Biochemist: The target is killer suppression protein HigA, from Alphaproteobacteria: MELSFANAAIEKLCSNEREMKRRYGNDGARKLKTRLSELDAADRVGDLAAGNPHQLTGDLAGQYSLRLNGGNRLILAPVPPVPRAEDGSIAWAMVEHVMIMEIGDYHD

The starting binder is a nanobody: EVQLVESGGGLVQAGGSLRLFCAASGFTDNDYAFAWLRQAPGKRREWVALINYDGNTFYADSVKDRFTISRDNAKNTVSLQMNSLKPEDTAIYFCARVDERGRFLWGQGTQVTVSS

Where do they meet?

Structural biologist: The structures and binding effects here are all computed, not measured. Numbering runs sequentially along each chain, not by an antibody scheme. The nanobody's CDR1 and CDR2 cover the target's Phe5 to Glu11, while CDR2 and the framework lie against its proline-rich stretch from Pro78 to Val82. CDR3 reaches the target's Asp59 and Met101, a strand residue near Met99.

Biochemist: What happens with lysine in place of the binder's Asn56 and phenylalanine in place of Tyr59?

Structural biologist: This mutant is a better predicted binder and becomes the working design. Neither Asn56 nor Lys56 holds a steady contact, and either ring at 59 only grazes the target's Pro80 and Pro81. The binder's Tyr32 gains a hydrogen bond to the target's Asn7, but the changed residues' own contacts don't explain the improvement.

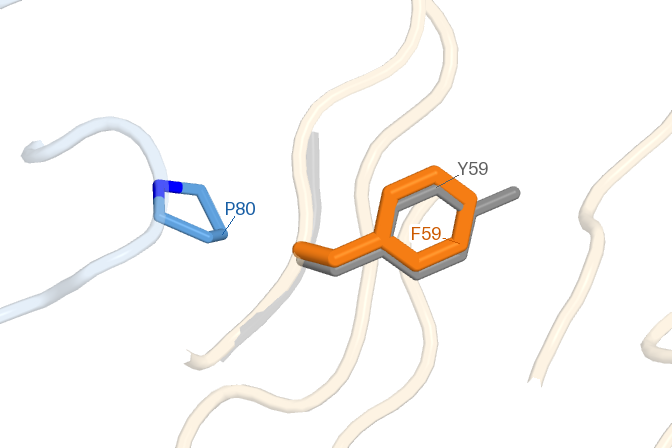
Phenylalanine in place of Tyr59 near Pro80, with the old side chain gray, the new one orange and target residues blue. These views use one predicted model apiece and draw its polar contacts as dashes; the text follows the consensus of the predictions, so the two can differ.

Biochemist: And phenylalanine in place of Tyr53, with serine in place of Phe58?

Structural biologist: That is expected to reduce affinity sharply, and no reliable pose emerges. In the working design, Tyr53 rests on the target's Ala6, Asn7 and Ala8 and hydrogen-bonds to Glu11, while Phe58 covers Val79, Pro80 and His97. Losing a hydroxyl and a ring together may loosen CDR2 too much.

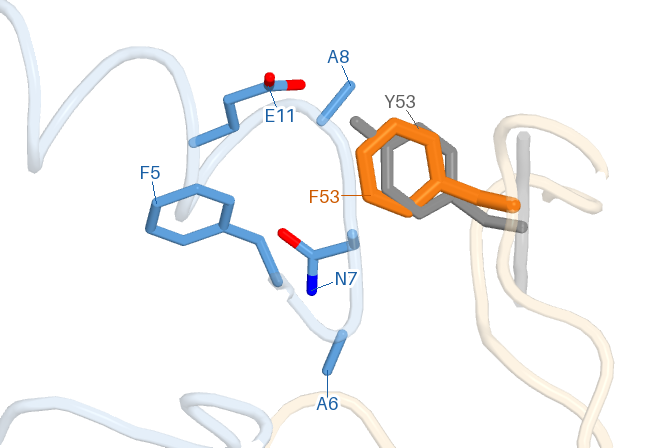
Phenylalanine in place of Tyr53, beside target residues Phe5 to Ala8 and Glu11.

Biochemist: What about tyrosine in place of both Arg101 and Gly102 in CDR3?

Structural biologist: It is a much poorer predicted binder, with no dependable placement. Arg101 only brushes the target's Glu102, but the backbone of Gly102 hydrogen-bonds to the target's Gln63. Glycine permits bends that other residues resist, so these bulky rings may distort the loop.

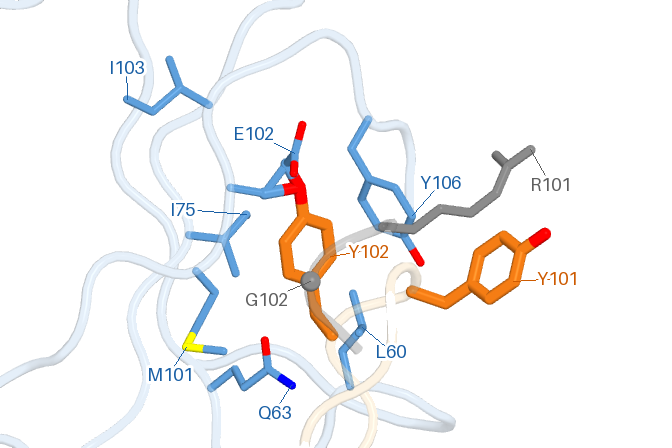
Tyrosines in place of Arg101 and Gly102, near the target's Leu60, Gln63, Met101 and Glu102.

Biochemist: Suppose phenylalanine in place of Tyr53 comes with lysine in place of Asp54?

Structural biologist: Predicted affinity is about the same, so the working design stands. Phe53 gives up the hydrogen bond to the target's Glu11 but lies against it, along with Phe5, Asn7 and Ala8. Lys54 forms a salt bridge to Glu11, where Asp54 had no stable partner, and Lys56 pairs with the target's Glu2. The binder's Asn52 loses its hold on the target's Phe5 backbone and Met99, so gains and losses may cancel.

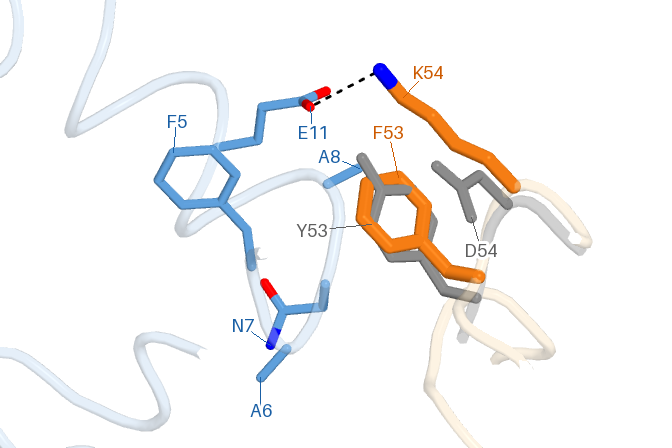
Phenylalanine in place of Tyr53 and lysine in place of Asp54, by the target's Phe5 to Ala8 and Glu11.

Biochemist: How does threonine in place of Ala33 fare, with histidine in place of Tyr53?

Structural biologist: The pair is expected to reduce affinity greatly. Thr33 keeps alanine's contact with the target's Met99 and adds hydrogen bonds to the Ala6 backbone. His53 still bonds to Glu11 but no longer rests on Ala6. The binder's Tyr32 and Asn52 lose their hydrogen bonds, although its Arg103 gains a salt bridge to the target's Glu102. That mixed exchange doesn't readily explain so large a drop.

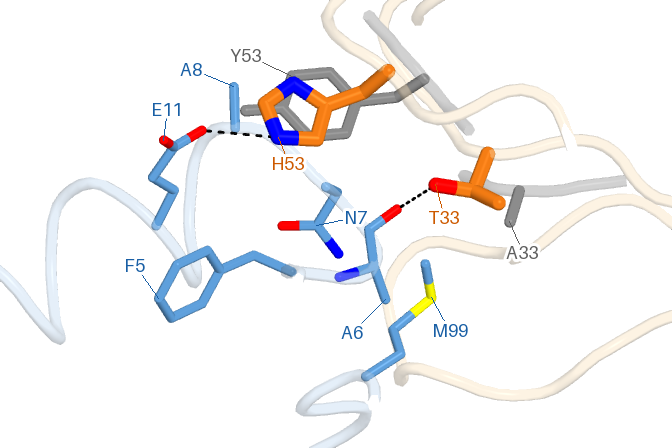
Threonine in place of Ala33 and histidine in place of Tyr53, near the target's Ala6, Asn7, Glu11 and Met99.

Biochemist: And isoleucine in place of Asp31, with arginine in place of Tyr53?

Structural biologist: This is a far poorer predicted binder, and its pose is uncertain. Asp31 hardly meets the target's Ala6 and Asn7, whereas Tyr53 lies across them. Arginine might complement the target's Glu11, but its flexible chain may be a poor substitute for a flat ring. The isoleucine could contribute too.

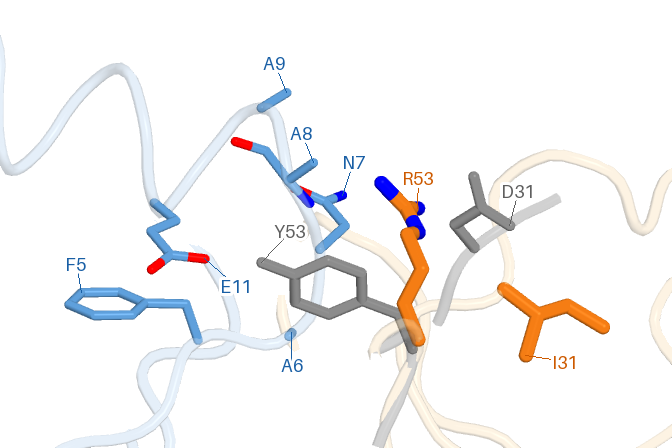
Isoleucine in place of Asp31 and arginine in place of Tyr53, laid onto the working design's pose near the target's Phe5 to Ala9 and Glu11.

Biochemist: What do proline in place of Arg101 and leucine in place of Phe104 do?

Structural biologist: They are expected to reduce affinity steeply, leaving no credible pose. Arg101 makes little contact, but Phe104 presses on the target's Met101, and aromatic rings suit methionine's polarizable sulfur. Leucine may fit that surface less well, or proline may constrain CDR3 unfavorably.

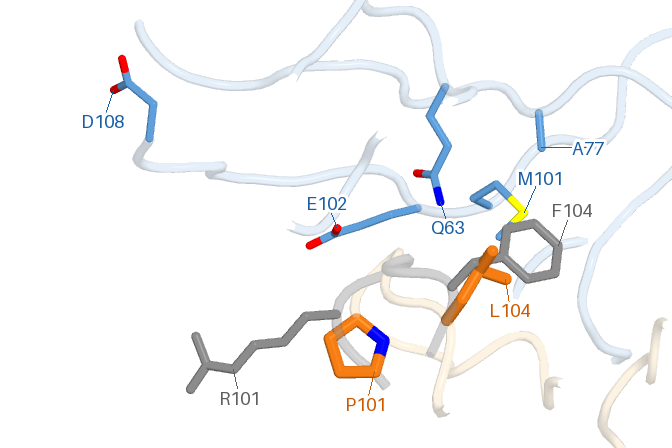
Proline in place of Arg101 and leucine in place of Phe104, near the target's Gln63, Ala77, Met101 and Glu102.

Biochemist: What of tyrosine in place of Asn52, with glycine in place of Arg101?

Structural biologist: Predicted binding is much poorer, and the complex can't be placed with confidence. Asn52 hydrogen-bonds to the target's Phe5 backbone and touches Met99, so a large ring may crowd that spot. Arg101 has little contact to lose, though glycine could alter the loop's flexibility.

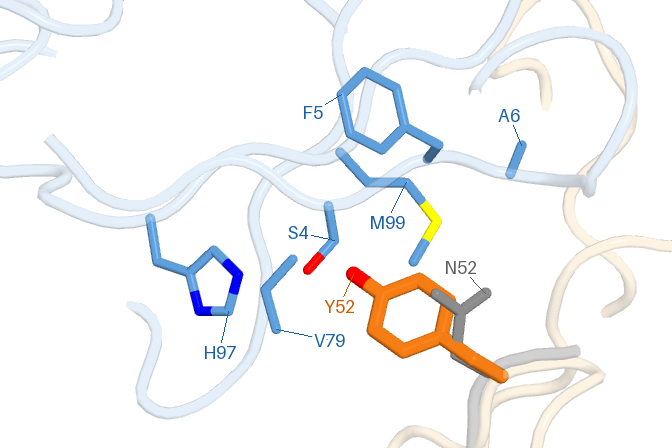
Tyrosine in place of Asn52, laid onto the working design's pose near the target's Ser4, Phe5, His97 and Met99.

Biochemist: And phenylalanine in place of Tyr53, with alanine in place of Val98?

Structural biologist: This mutant is expected to enhance affinity, and both changes enter the working design. Phe53 drops the hydrogen bond to the target's Glu11, keeps Ala6 to Ala8 and adds Phe5, suggesting that the ring matters more than the hydroxyl. Ala98 only skims the target's Met101, which valine sat against. A smaller residue might let neighbors settle, but neither change earns separate credit.

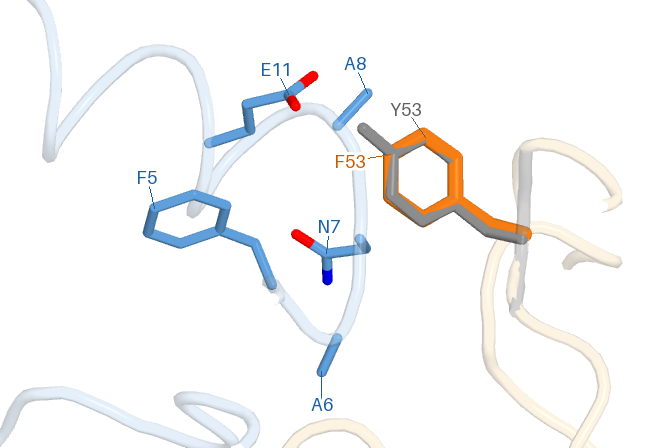
Phenylalanine in place of Tyr53, alongside the target's Phe5 to Ala8 and Glu11.

Biochemist: What about aspartate in place of Glu100 and glycine in place of Arg101?

Structural biologist: Expected affinity is essentially unchanged, and the mutant isn't kept. Both positions only graze the target's Glu102, before and after, while the binder's Arg103 loses its salt bridge to the target's Asp59. Glycine seems tolerable here, which points to Tyr52 as the likelier problem in the earlier pairing.

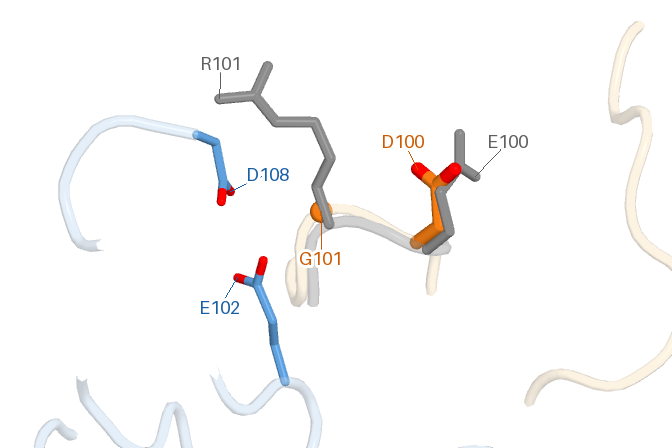
Aspartate in place of Glu100 and glycine in place of Arg101, near the target's Glu102 and Asp108.

Biochemist: And lysine in place of Asp54, together with glycine in place of Arg101?

Structural biologist: That gives a better predicted binder, which becomes the working design. Lys54 replaces an unpartnered acid and bridges to the target's Glu11, and the Gly101 backbone hydrogen-bonds to the target's Glu102, which arginine only brushed. The binder's Lys56 pairs with the target's Glu2, Ala33 bonds backbone to backbone with Ala6, and Ala98 settles against Met101, though Asn52 lets go of Phe5 and Met99. Matched charges and a closer fit plausibly help, but each change has also appeared in a neutral pair, so context matters.

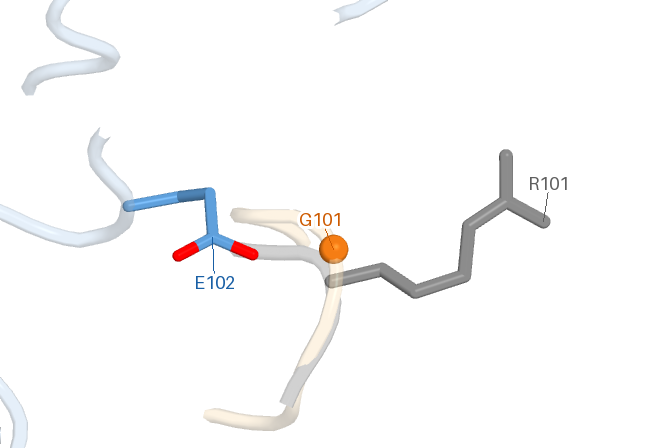
Glycine in place of Arg101, beside the target's Glu102.

Biochemist: How about threonine in place of Asn52 and serine in place of Phe58?

Structural biologist: Predicted binding stays about level, so neither is carried forward. Thr52 skims the target's Ser4, where Asn52 now has no steady contact. Ser58 keeps the target's Pro80 but loses Val79 and His97. Elsewhere, the binder's Trp47 gains Pro80, Phe104 gains Met99 and Arg45 bonds to Arg84, perhaps offsetting the lost Tyr32 hydrogen bond and Glu46 salt bridge. The ring at 58 appears dispensable in this setting.

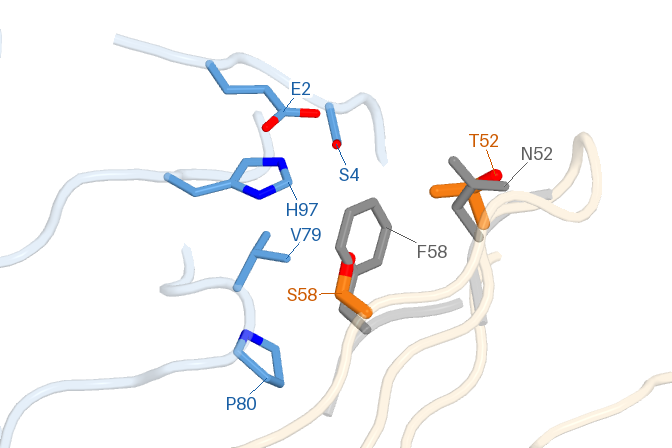
Threonine in place of Asn52 and serine in place of Phe58, near the target's Ser4, Val79, Pro80 and His97.

Biochemist: What follows from tryptophan in place of Ala33 and glutamine in place of Phe104?

Structural biologist: A large reduction in affinity is expected. Trp33 keeps the backbone bond to the target's Ala6 and spreads from Met99 onto Met101, which the binder's Ala98 no longer rests on. Gln104 only grazes the target's Ala77 and Met101, where phenylalanine sat snugly. Tryptophan may crowd its neighbors, and a polar amide probably suits this hydrophobic patch poorly.

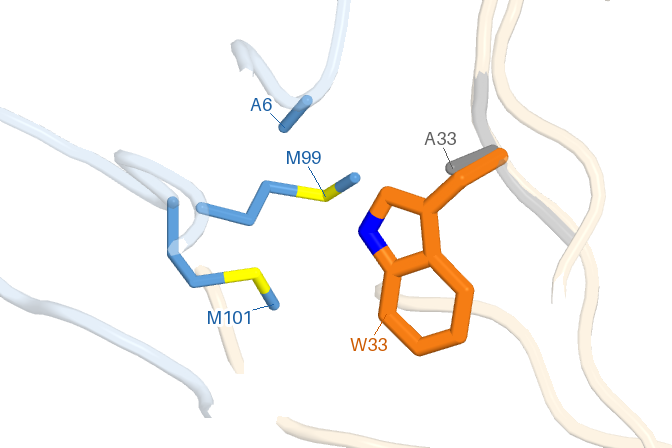
Tryptophan in place of Ala33, by the target's Ala6, Met99 and Met101.

Biochemist: And valine in place of Phe58, with histidine in place of Phe59?

Structural biologist: The mutant is a far poorer predicted binder, without a trustworthy pose. Phe58 covers the target's Val79, Pro80 and His97, while Phe59 scarcely reaches its prolines. Since serine at 58 can be tolerated, losing that ring is an incomplete explanation. Valine's branching or a more polar residue at 59 may be involved.

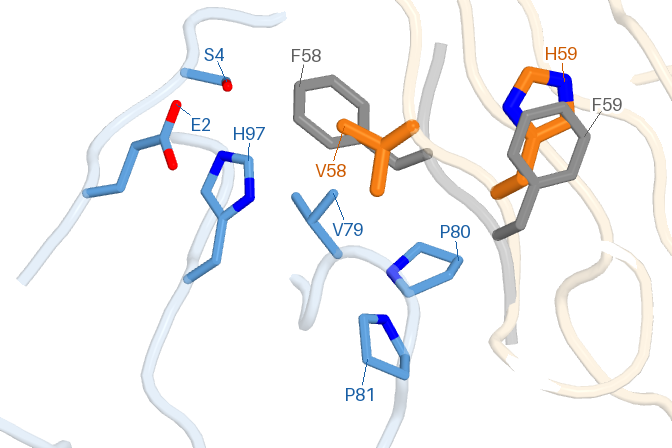
Valine in place of Phe58 and histidine in place of Phe59, near the target's Val79, Pro80, Pro81 and His97.

Biochemist: What about isoleucine in place of Arg103 and valine in place of Phe104?

Structural biologist: Expected affinity falls a long way, and no convincing pose remains. Isoleucine cannot reproduce arginine's salt bridge to the target's Asp59, and valine has less reach toward Ala77 and Met101. That bridge has been lost before at little cost, so suspicion leans toward the missing ring.

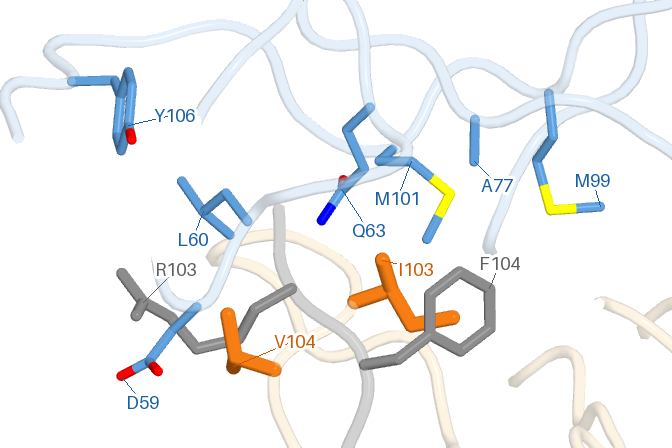
Isoleucine in place of Arg103 and valine in place of Phe104, near the target's Asp59, Leu60, Ala77 and Met101.

Biochemist: And serine in place of Tyr32, with leucine in place of Phe58?

Structural biologist: These are expected to reduce affinity severely, with the pose left unresolved. Tyr32 both lies against and hydrogen-bonds to the target's Asn7, which serine is probably too short to do. Leucine also alters the surface facing the target's Val79, Pro80 and His97, so the blame can't be divided.

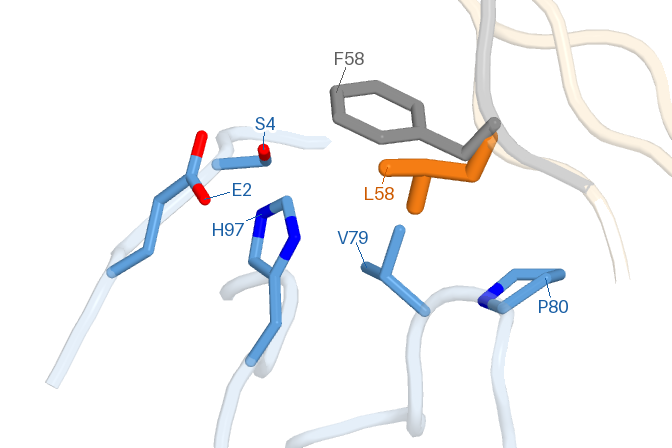
Leucine in place of Phe58, laid onto the working design's pose near the target's Val79, Pro80 and His97.

Biochemist: What happens with asparagine in place of Ala98 and proline in place of Gly101?

Structural biologist: It is a much poorer predicted binder that finds no reliable pose. Asparagine puts a polar group where alanine meets the target's Met101. Proline restricts the backbone and lacks an amide hydrogen, so it may disrupt the bond that glycine makes to the target's Glu102.

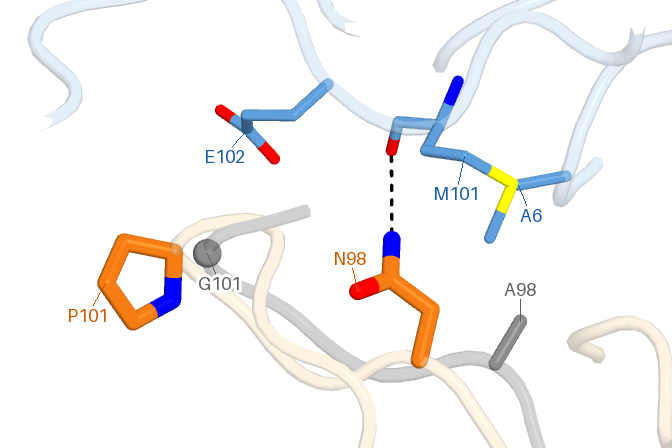
Asparagine in place of Ala98 and proline in place of Gly101, near the target's Ala6, Met101 and Glu102.

Biochemist: And histidine in place of Phe58, with leucine in place of Phe59?

Structural biologist: Affinity is predicted to be much the same, and the working design stays. His58 covers the target's Val79, Pro80 and His97 as phenylalanine does, perhaps because it too is flat, and Leu59 remains at the fringe. The binder's Phe104 gains the target's Gln63 and Met99, while Tyr32 loses its hydrogen bond to Asn7.

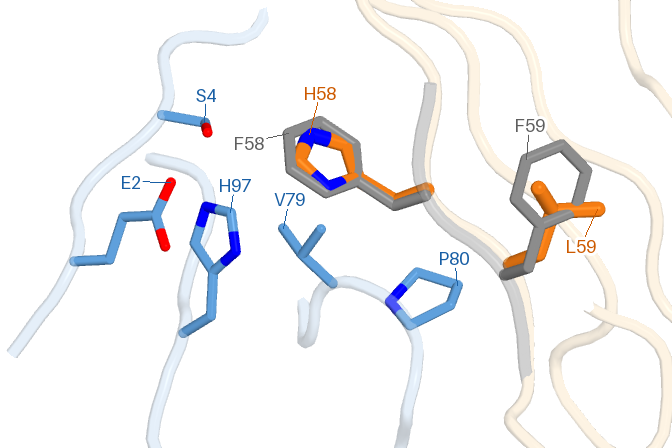
Histidine in place of Phe58 and leucine in place of Phe59, near the target's Val79, Pro80 and His97.

Biochemist: Which design comes out best overall?

Structural biologist: The one carrying Phe53, Lys54, Lys56, Phe59, Ala98 and Gly101. It is a far better predicted binder than the start, with a confidently modelled interface. Its sequence is: EVQLVESGGGLVQAGGSLRLFCAASGFTDNDYAFAWLRQAPGKRREWVALINFKGKTFFADSVKDRFTISRDNAKNTVSLQMNSLKPEDTAIYFCARADEGGRFLWGQGTQVTVSS

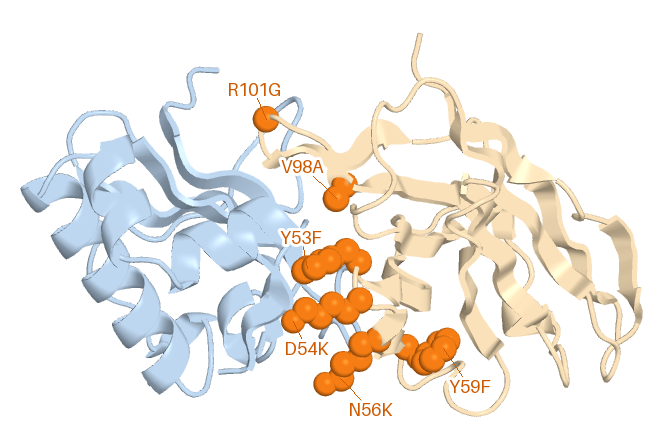
The whole final complex, with the target pale blue, the binder pale orange and side chains that differ from the start as orange spheres.

Biochemist: So what does this target want from a binder?

Structural biologist: The predictions favor aromatic rings at binder positions 32, 53 and 104, facing the target's Asn7, its Phe5 to Ala8 segment, and its Ala77 and Met101, respectively. They favor small nonpolar residues at 33 and 98 beside the target's methionines, and glycines at 101 and 102, whose backbones bond to the target's Glu102 and Gln63. Positive side chains at 54, 56 and 103 complement the target's Glu11, Glu2 and Asp59.

The binder's Trp47, Leu50 and Phe58 cover the proline-rich stretch, with histidine, and in one setting serine, tolerated at 58. Framework residues Arg44 and Glu46, never varied, hold the target's loop from Arg84 to Ser89.

The predictions disfavor mutants with bulk at binder positions 33, 52 or 102, proline at 101, histidine or arginine at 53, valine or leucine at 58, or no ring at 32 or 104. Every change comes with a partner, so these preferences are inferences from pairs.